# Reading a minibinder's interface with an orchid RNase H-like protein

The target is a reverse transcriptase/retrotransposon-derived RNase H-like domain-containing protein from the orchid Apostasia shenzhenica, possibly just one domain of it. The site spans a group of helices and a neighbouring sheet, and the binder is an 89-residue protein with three helices.

Target sequence: MPSPRSLKEIQKLTGRVNSLGRFISKASDRCLPFFRCLRKGEKGQWTDECETAFTELKKYLTTAPMLVAPKTGEILSVYLGTSDAAVSTVLVNDDKGIHRPIFYISHILLDTETRYPTLEKVALALLVAARKLRSYFQSHTIQVITDQPLLKVLHTPEVSGRLLK

Starting binder: EPPKMSKEDVKEFEKMMLEQNDAMMKVYKEFEKEGGDLEEMYKKFIEVQMNYKQKFMDRFPDKVSEEQLEYVMNIQMKNMLARVLKRFQ

Structure prediction before any mutation:
Amino acid sequence: MPSPRSLKEIQKLTGRVNSLGRFISKASDRCLPFFRCLRKGEKGQWTDECETAFTELKKYLTTAPMLVAPKTGEILSVYLGTSDAAVSTVLVNDDKGIHRPIFYISHILLDTETRYPTLEKVALALLVAARKLRSYFQSHTIQVITDQPLLKVLHTPEVSGRLLK
Amino acid sequence: EPPKMSKEDVKEFEKMMLEQNDAMMKVYKEFEKEGGDLEEMYKKFIEVQMNYKQKFMDRFPDKVSEEQLEYVMNIQMKNMLARVLKRFQ
């Protein structure tokens, strides 16, 4: 049985995870068994349970359903953002004037990409979003919200060729 | 019905998501450099997200539901966990 101190620490983590809602609770249910199995594996005790935990975590990480499916005919807006370490997209639906985040995409920049100018980072954010949301880009009107002149990038073959790679 | 977010609200929301990502990357880089226990690293990810959840709720009262926020924050967590997992593949 776990010690009183260990139980107290487990209860603290569970409380913190629960405060972040059901989605984070589901993530914790997948990753904590794996992390604990890695600790056991360092002691030479890799079990079928550890193998299952690894497989379940990989499956969980490759799925990313939208919280709310866009309705047919909805205009969707994508907000493109950048930082030193990442580029991002927030997908926003416009349901009768209600704008709310319904999906988030990020791409952690490769070392070479961190040196891109802001305009090229913003273009990269759009390309990543178009790949991940392909079906929605093909079936919905997409408004791209940015203060960057993306059309100039797309009409400059040297830059667009680099990004399309 | 929640109040409508302005374009400026969504821009600030995204800026705060990027700030959270950078804070979580700092935790991961410390783990990568110094090693340590993955569960302890995960606890620190959780602490970053708890701090940012409060910041989001303070900045956007009644403009985004807790479920929407928690869903978006979970995508951020999945991205970080995917990066951690690559070390073992």
């Amino acid at each position: 049985m776990p010690s009183p101190r260990s139980l107290k620490e487990i209860q603290k983590l569970t409380g913190r995870v629960n405060s972040l809602g059901r989605f984070i609770s589901k993530a914790s249910d997948r990753c904590l068994p794996f992390f604990r199995c890695l600790r056991k594996g360092e002691k030479g005790q890799w079990t079928d349970e550890c193998e299952t935990a690894f497989t379940e975590l990989k499956k969980y990480l490759t799925t990313a359903p939208m919280l709310v499916a866009p309705k047919t005919g909805e205009i969707l807006s994508v907000y493109l953002g950048t930082s030193d370490a990442a580029v991002s997209t927030v997908l926003v639906n416009d349901d009768k004037g209600i704008h709310r985040p319904i999906f988030y995409i990020s791409h952690i920049l490769l070392d070479t990409e961190t040196r891109y100018p802001t305009l090229e980072k913003v273009a990269l954010a759009l390309l990543v979003a178009a790949r991940k949301l392909r079906s929605y880009f093909q079936s919905h009107t997409i408004q791209v919200i940015t203060d960057q002149p993306l059309l100039k990038v797309l009409h400059t073959p040297e830059v667009s060729g680099r990004l399309l790679k | 019905e929640p109040p409508k977010m302005s374009k400026e609200d969504v821009k600030e929301f995204e800026k705060m998501m990027l700030e959270q990502n950078d804070a979580m990357m700092k935790v991961y880089k410390e783990f990568e450099k110094e090693g340590g226990d993955l569960e302890e690293m995960y606890k620190k990810f959780i602490e970053v997200q708890m701090n940012y959840k409060q910041k989001f709720m303070d900045r956007f009262p009644d403009k985004v539901s807790e479920e929407q926020l928690e869903y978006v924050m979970n995508i951020q967590m999945k991205n970080m966990l995917a990066r951690v997992l690559k070390r073992f593949q």

Every structure and binding effect here is computed, not measured in a laboratory. All changes are made in the binder, each time to the best design so far.

## Helices 2 and 3 across the site

True or false: F13E, E39T and I75V together barely alter predicted binding. False; it deteriorates sharply. E39 in helix 2 forms salt bridges with target R36 and R39, which a short, neutral threonine cannot keep. In helix 3, I75 rests on target F103 and Y104, whereas the smaller valine only grazes Y104. Either loss could matter, while position 13 has no steady contact before or after.

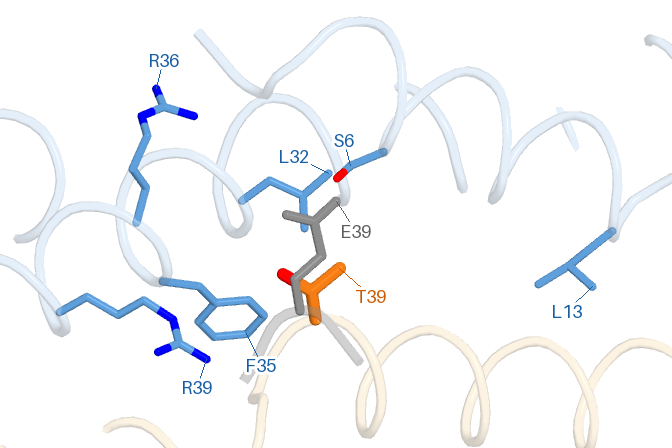
E39T near target L32, R36 and R39, with the old side chain gray, the new one orange and target residues blue. Here and below, any dashes link polar atoms that lie close in one sampled model; the text counts only contacts that most of the models share.

What do I75F and K78P do to recognition of the target? Predicted recognition suffers badly, and no reliable pose emerges. K78 in helix 3 normally hydrogen-bonds to the backbone of target Y60 and T63. Proline cannot donate those bonds and tends to break helices, though phenylalanine might also crowd target Y104.

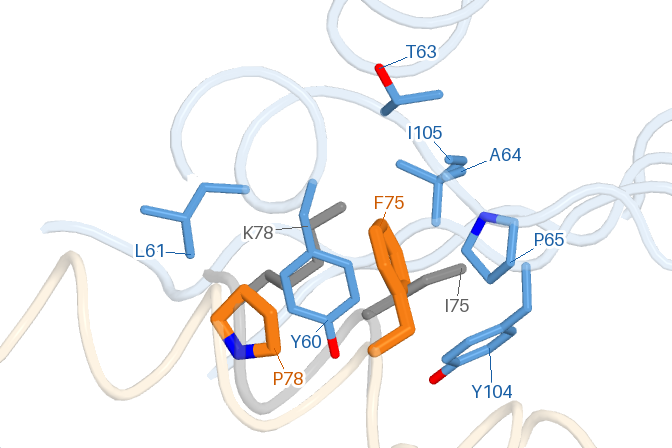
K78P and I75F beside target Y60, L61, T63 and Y104.

Is the K11R, Y42H, F88I variant a stronger binder? No, it is predicted to be far weaker. Y42 in helix 2 hydrogen-bonds to target S28 and lies against C31, L32 and F35. Histidine keeps only contact with S28 and L32, and the pose shifts. Since R11 still touches target Y79 and I88 still touches target L38, the smaller ring at 42 is the likeliest cause.

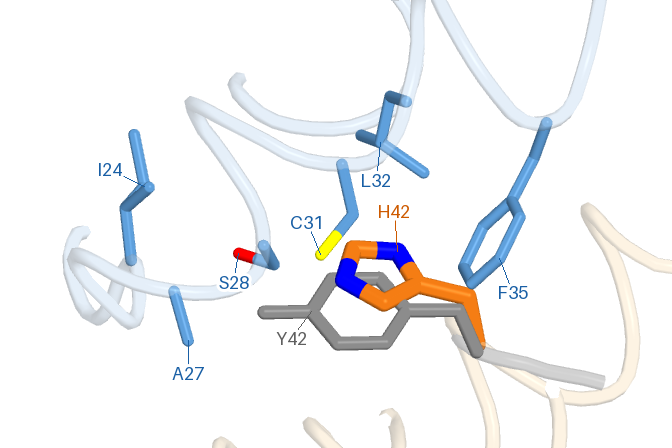
Y42H among target S28, C31, L32 and F35.

## The N-terminus and helix 1 along the sheet

Is the variant with E14P and L38Q predicted to be the better binder? No, much worse, with no dependable pose. E14 in helix 1 hydrogen-bonds to target S88 and the backbone of G81 and T89; proline would erase those bonds and strain the helix. Glutamine at 38 also puts a polar group where leucine meets target F35, so the blame cannot be divided.

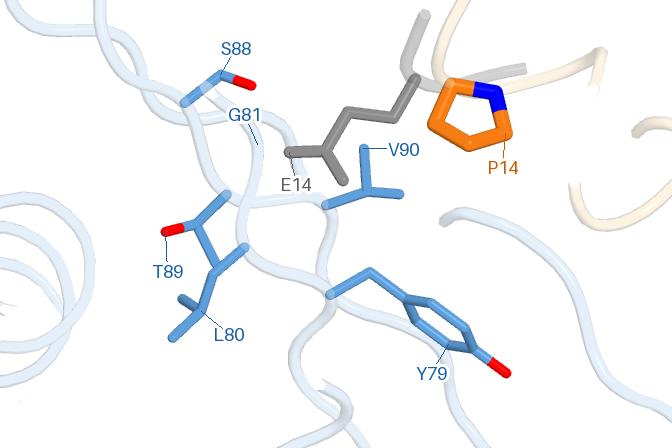
E14P near target G81, S88 and T89, with the variant laid onto the earlier pose.

Would you expect K4S and A82K to loosen the binder's hold? They tighten it in the prediction. In the N-terminal loop, serine keeps the contact with target I98 and adds a hydrogen bond to the backbone of H99. In helix 3, lysine's long carbon chain settles against target L61, which alanine hardly reaches. Either may help, and both carry forward in the new best design so far.

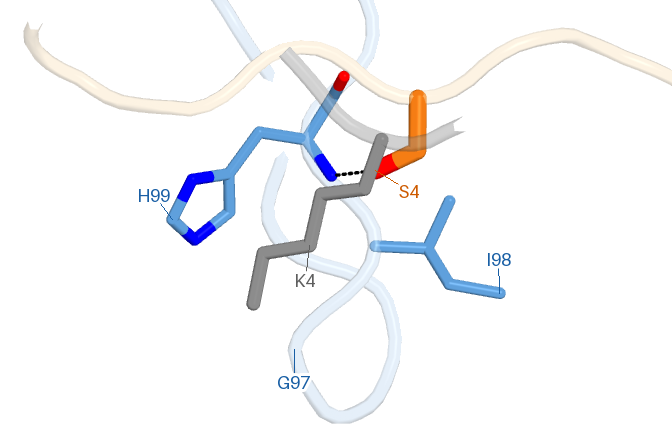
K4S beside target G97, I98 and H99.

True or false: E14L, D22N and N74E leave predicted binding much as it is. False; it falls steeply. Leucine at 14 still lies on the target's sheet but makes none of glutamate's hydrogen bonds. N22 keeps its bond to target S83, while E74 touches target F23 but loses asparagine's bond to Y60. Lost polar contacts are a plausible cause, though no change is isolated.

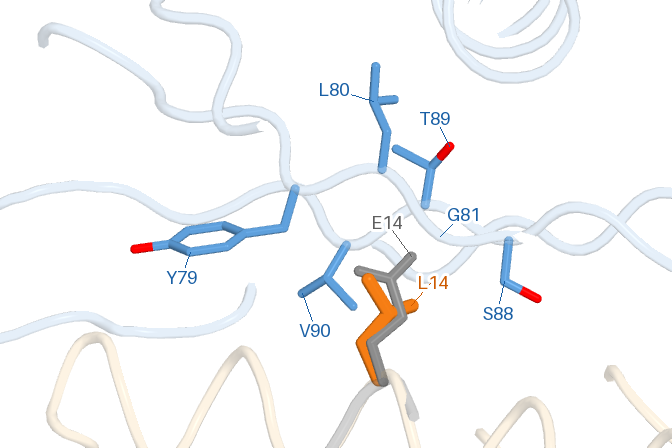
E14L against target Y79, G81, S88 and V90.

How does recognition respond when E14L comes with Y42F instead? It is again predicted to suffer greatly. Leucine forfeits the bonds to the sheet, phenylalanine lacks the hydroxyl for target S28, and the pose moves. Both side chains still touch the target, which suggests that nonpolar contact does not replace these directional bonds.

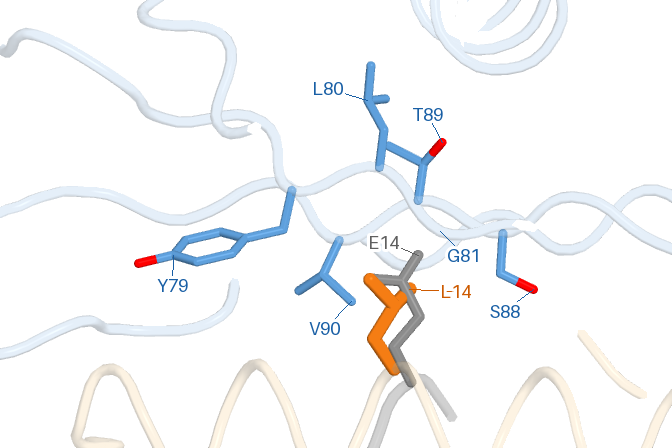
E14L among target Y79, L80, G81, S88 and T89.

## Around the target's helices

Do Q68Y, E70Y and M73E make a stronger binder? No, the prediction is far weaker, and the pose is uncertain. In helix 3, Q68 bonds to the backbone of target P101, E70 sits against target L20 and G21, and M73 brushes target L20 and I24. Two bulky rings and a charge near hydrophobic residues might fit poorly, but there are no trustworthy new contacts to check.

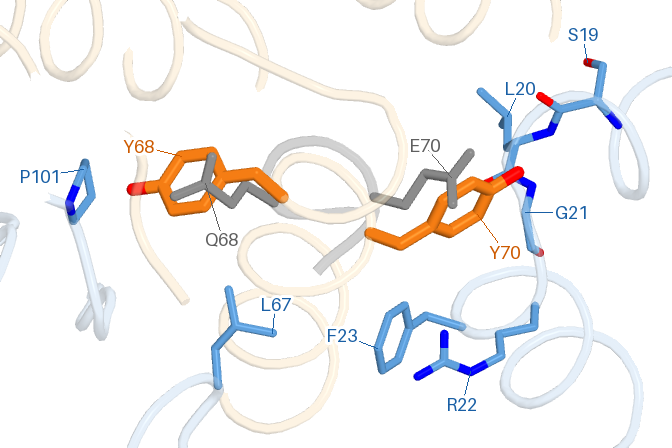
E70Y and Q68Y near target L20, G21, L67 and P101, with the variant laid onto the earlier pose.

Is the P2K, M50W, Q89Y variant predicted to bind better? No, far worse, and it finds no convincing placement. The terminal residues P2 and Q89 touch target R100 and F54 respectively, while M50 in helix 2 fits against target R16 and L20. A rigid tryptophan may not fit where flexible methionine does, but that is conjecture.

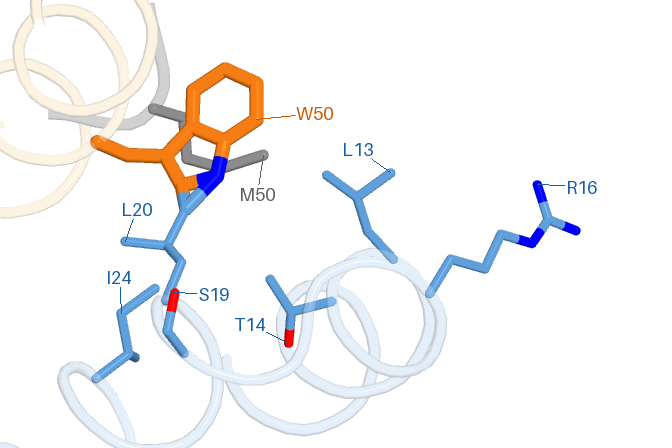
M50W near target L13, R16 and L20.

Should M17K, Y42F and E47D loosen the hold? Yes, the modelled hold loosens greatly, leaving no credible pose. Lysine brings charge to where M17 meets target Y104, phenylalanine drops the hydroxyl that bonds to target S28, and aspartate shortens the side chain that pairs with target R16. Any of these could contribute.

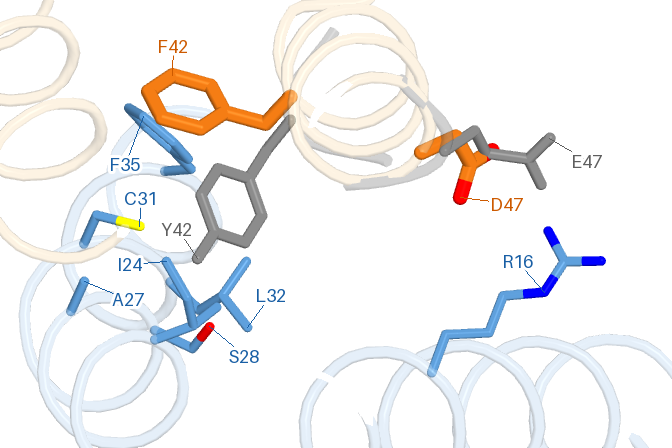
Y42F and E47D near target R16, S28 and F35, with the variant laid onto the earlier pose.

True or false: L38I, Y42R and Q49F have little effect on predicted binding. False; it deteriorates severely. These helix 2 positions normally cover target F35, the patch around S28, and L20, yet none of the replacements keeps a steady contact. Arginine's charge probably suits the largely hydrophobic surface beneath Y42 poorly, although it does not act alone.

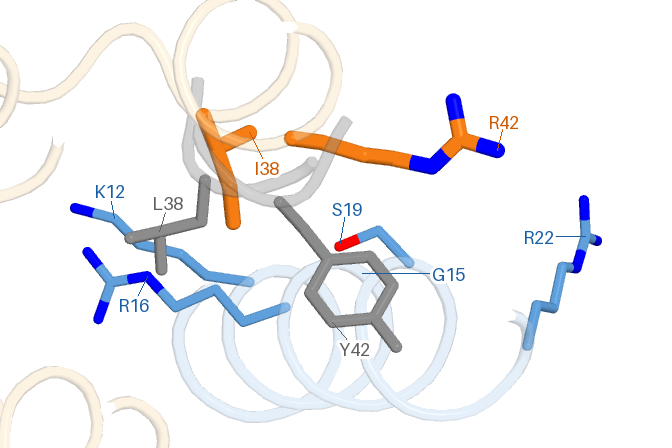
Y42R and L38I, with the old binder laid onto the new pose and target K12, G15, R16, S19 and R22 drawn.

What happens to recognition with Y42F and K53Y? It is predicted to suffer, though less drastically. F42 preserves the ring's contacts with target C31, L32 and F35, and Y53 stays against target L20. What disappears is a hydrogen bond at each position, to target S28 and the backbone of S19 respectively. The milder loss suggests that Y42F alone does not explain the steep falls of earlier variants containing it.

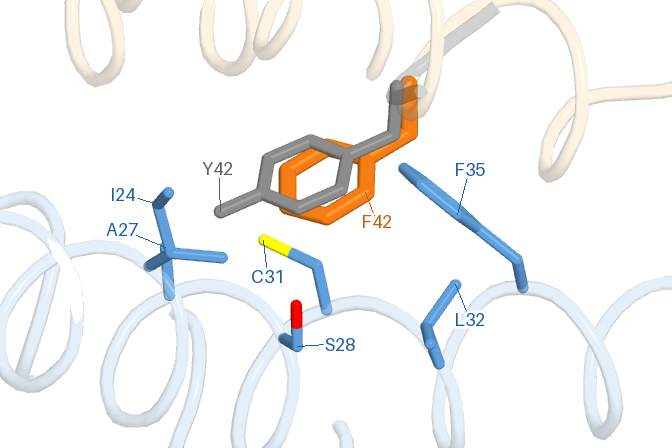
Y42F among target A27, S28, C31, L32 and F35.

## The end of helix 1 and the start of helix 3

Does combining D22N, E67Y and K86Q give a stronger binder? No, it is computed to be much weaker, without a settled pose. Tyrosine removes E67's salt bridge with target R22. Asparagine at 22 has already shown it can bond to target S83, and K86 scarcely reaches target L110, so the contacts do not readily explain a loss this large.

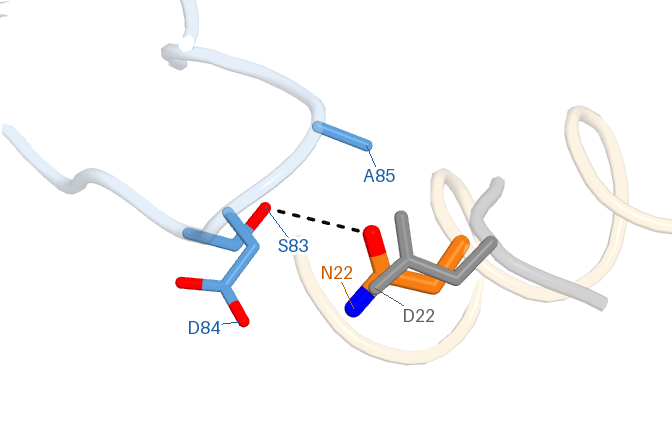
D22N beside target S83, D84 and A85.

Is the N21Q, I46L, Q68F variant predicted to be the better binder? Yes, it is. The longer glutamine at 21 hydrogen-bonds to target S106 and leans on I108, both of which asparagine only skims. In helix 2, leucine at 46 meets target I24 instead of R16, V17 and L20. F68 trades a backbone hydrogen bond for ring contact with target P101, while staying on L67. A closer fit may account for the gain, and all three pass together into the best design so far.

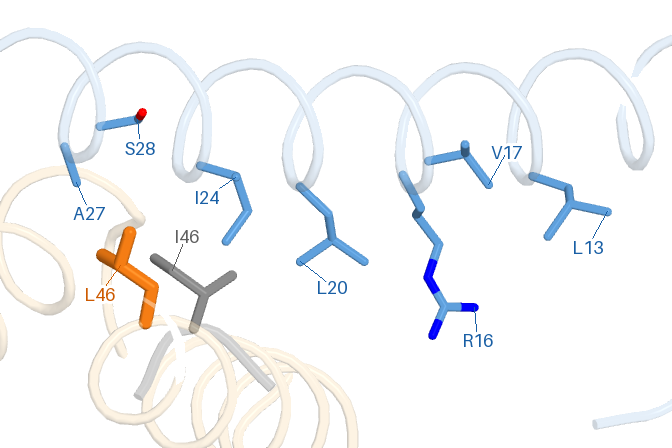
I46L among target R16, V17, L20 and I24.

## Helix 3 near target Y60 and L61

Would you expect N74E on its own to loosen the hold? No, the predicted hold tightens. Glutamate keeps asparagine's hydrogen bond to target Y60, lies against F23 and gains a salt bridge with K26, probably thanks to its charge and extra reach. The earlier variant containing N74E had different accompanying residues and made neither polar contact, so a losing combination need not condemn each member. This becomes the best design so far.

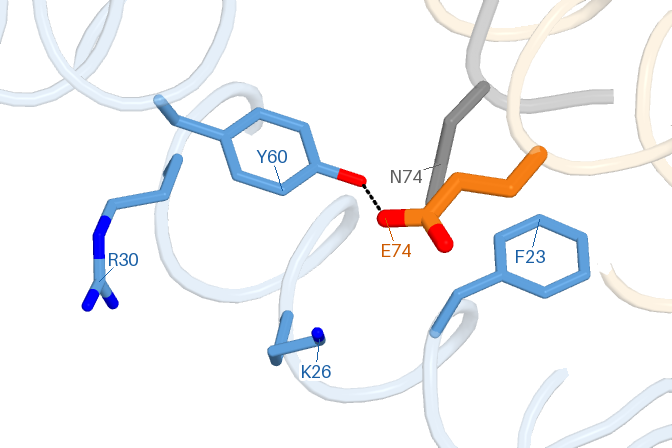
N74E among target F23, K26 and Y60.

True or false: L81R hardly changes predicted binding. False; it deteriorates. Leucine nestles against target C31 and L61, whereas arginine ends up on L20 and I24 in a shifted pose. Helix 2 and the loop before it also lose contacts with target L32, F35 and R39. This hydrophobic spot apparently has no place for a long, charged side chain.

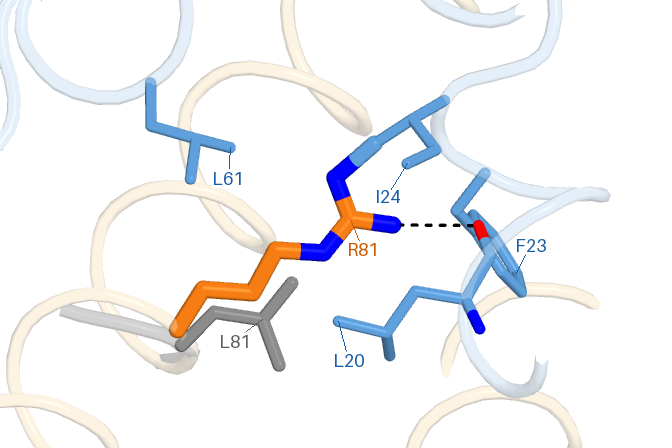
L81R with target L20, F23, I24 and L61, the old binder laid onto the new pose.

And what do E67Y and K78D mean for recognition? Predicted recognition suffers. Y67 gives up contact with target L67 and merely brushes R22. D78 still touches target L61 and bonds to Y60, but loses lysine's bonds to the backbone of Y60 and T63. Backbone carbonyls need a donor, which aspartate lacks, though either change could contribute.

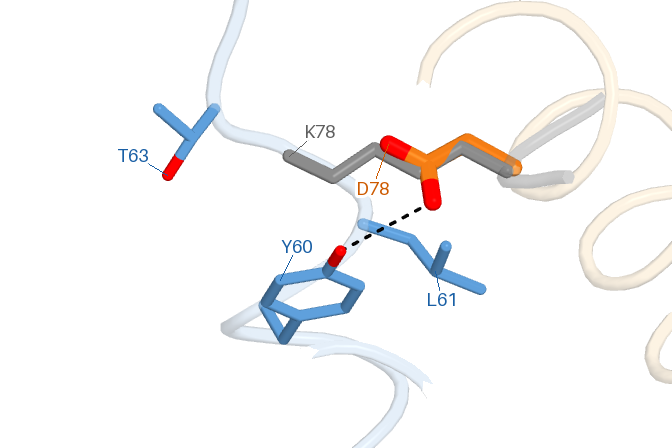
K78D beside target Y60, L61 and T63.

## The interface as a whole

The best design overall carries K4S, N21Q, I46L, Q68F, N74E and A82K. It is predicted to bind far better than the start, with a confidently modelled interface.

Final binder: EPPSMSKEDVKEFEKMMLEQQDAMMKVYKEFEKEGGDLEEMYKKFLEVQMNYKQKFMDRFPDKVSEEFLEYVMEIQMKNMLKRVLKRFQ

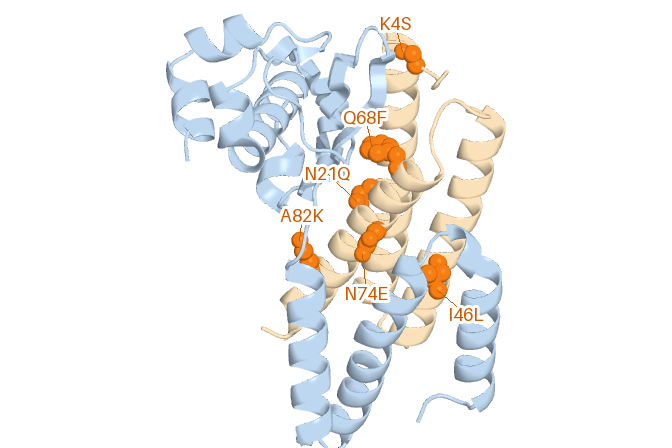
The final complex, with the target pale blue, the binder pale orange and side chains that differ from the start as orange spheres.

So what does this target want? Along its sheet, the predictions favor glutamate at binder position 14, bonding to target G81 and S88, and hydrophobic side chains at 17 and 75 against target Y104. Serine at 4, glutamine at 21 and phenylalanine at 68 also appear to suit this side, though each arrives with other changes.

On the helical face, they favor tyrosine at binder position 42, supplying both ring and hydroxyl, and leucines at 38, 46 and 81. Around these, glutamate at 39 pairs with target R36 and glutamate at 74 with K26, while lysines at 53 and 78 reach the target's backbone and another at 82 rests on L61.

The predictions discourage prolines within the contacting helices, arginine on the hydrophobic patches, and giving up the hydrogen bonds at 14, 42, 53 and 78. Only the preference for glutamate at 74 and the penalty for arginine at 81 rest on single changes; the rest is inferred from combinations.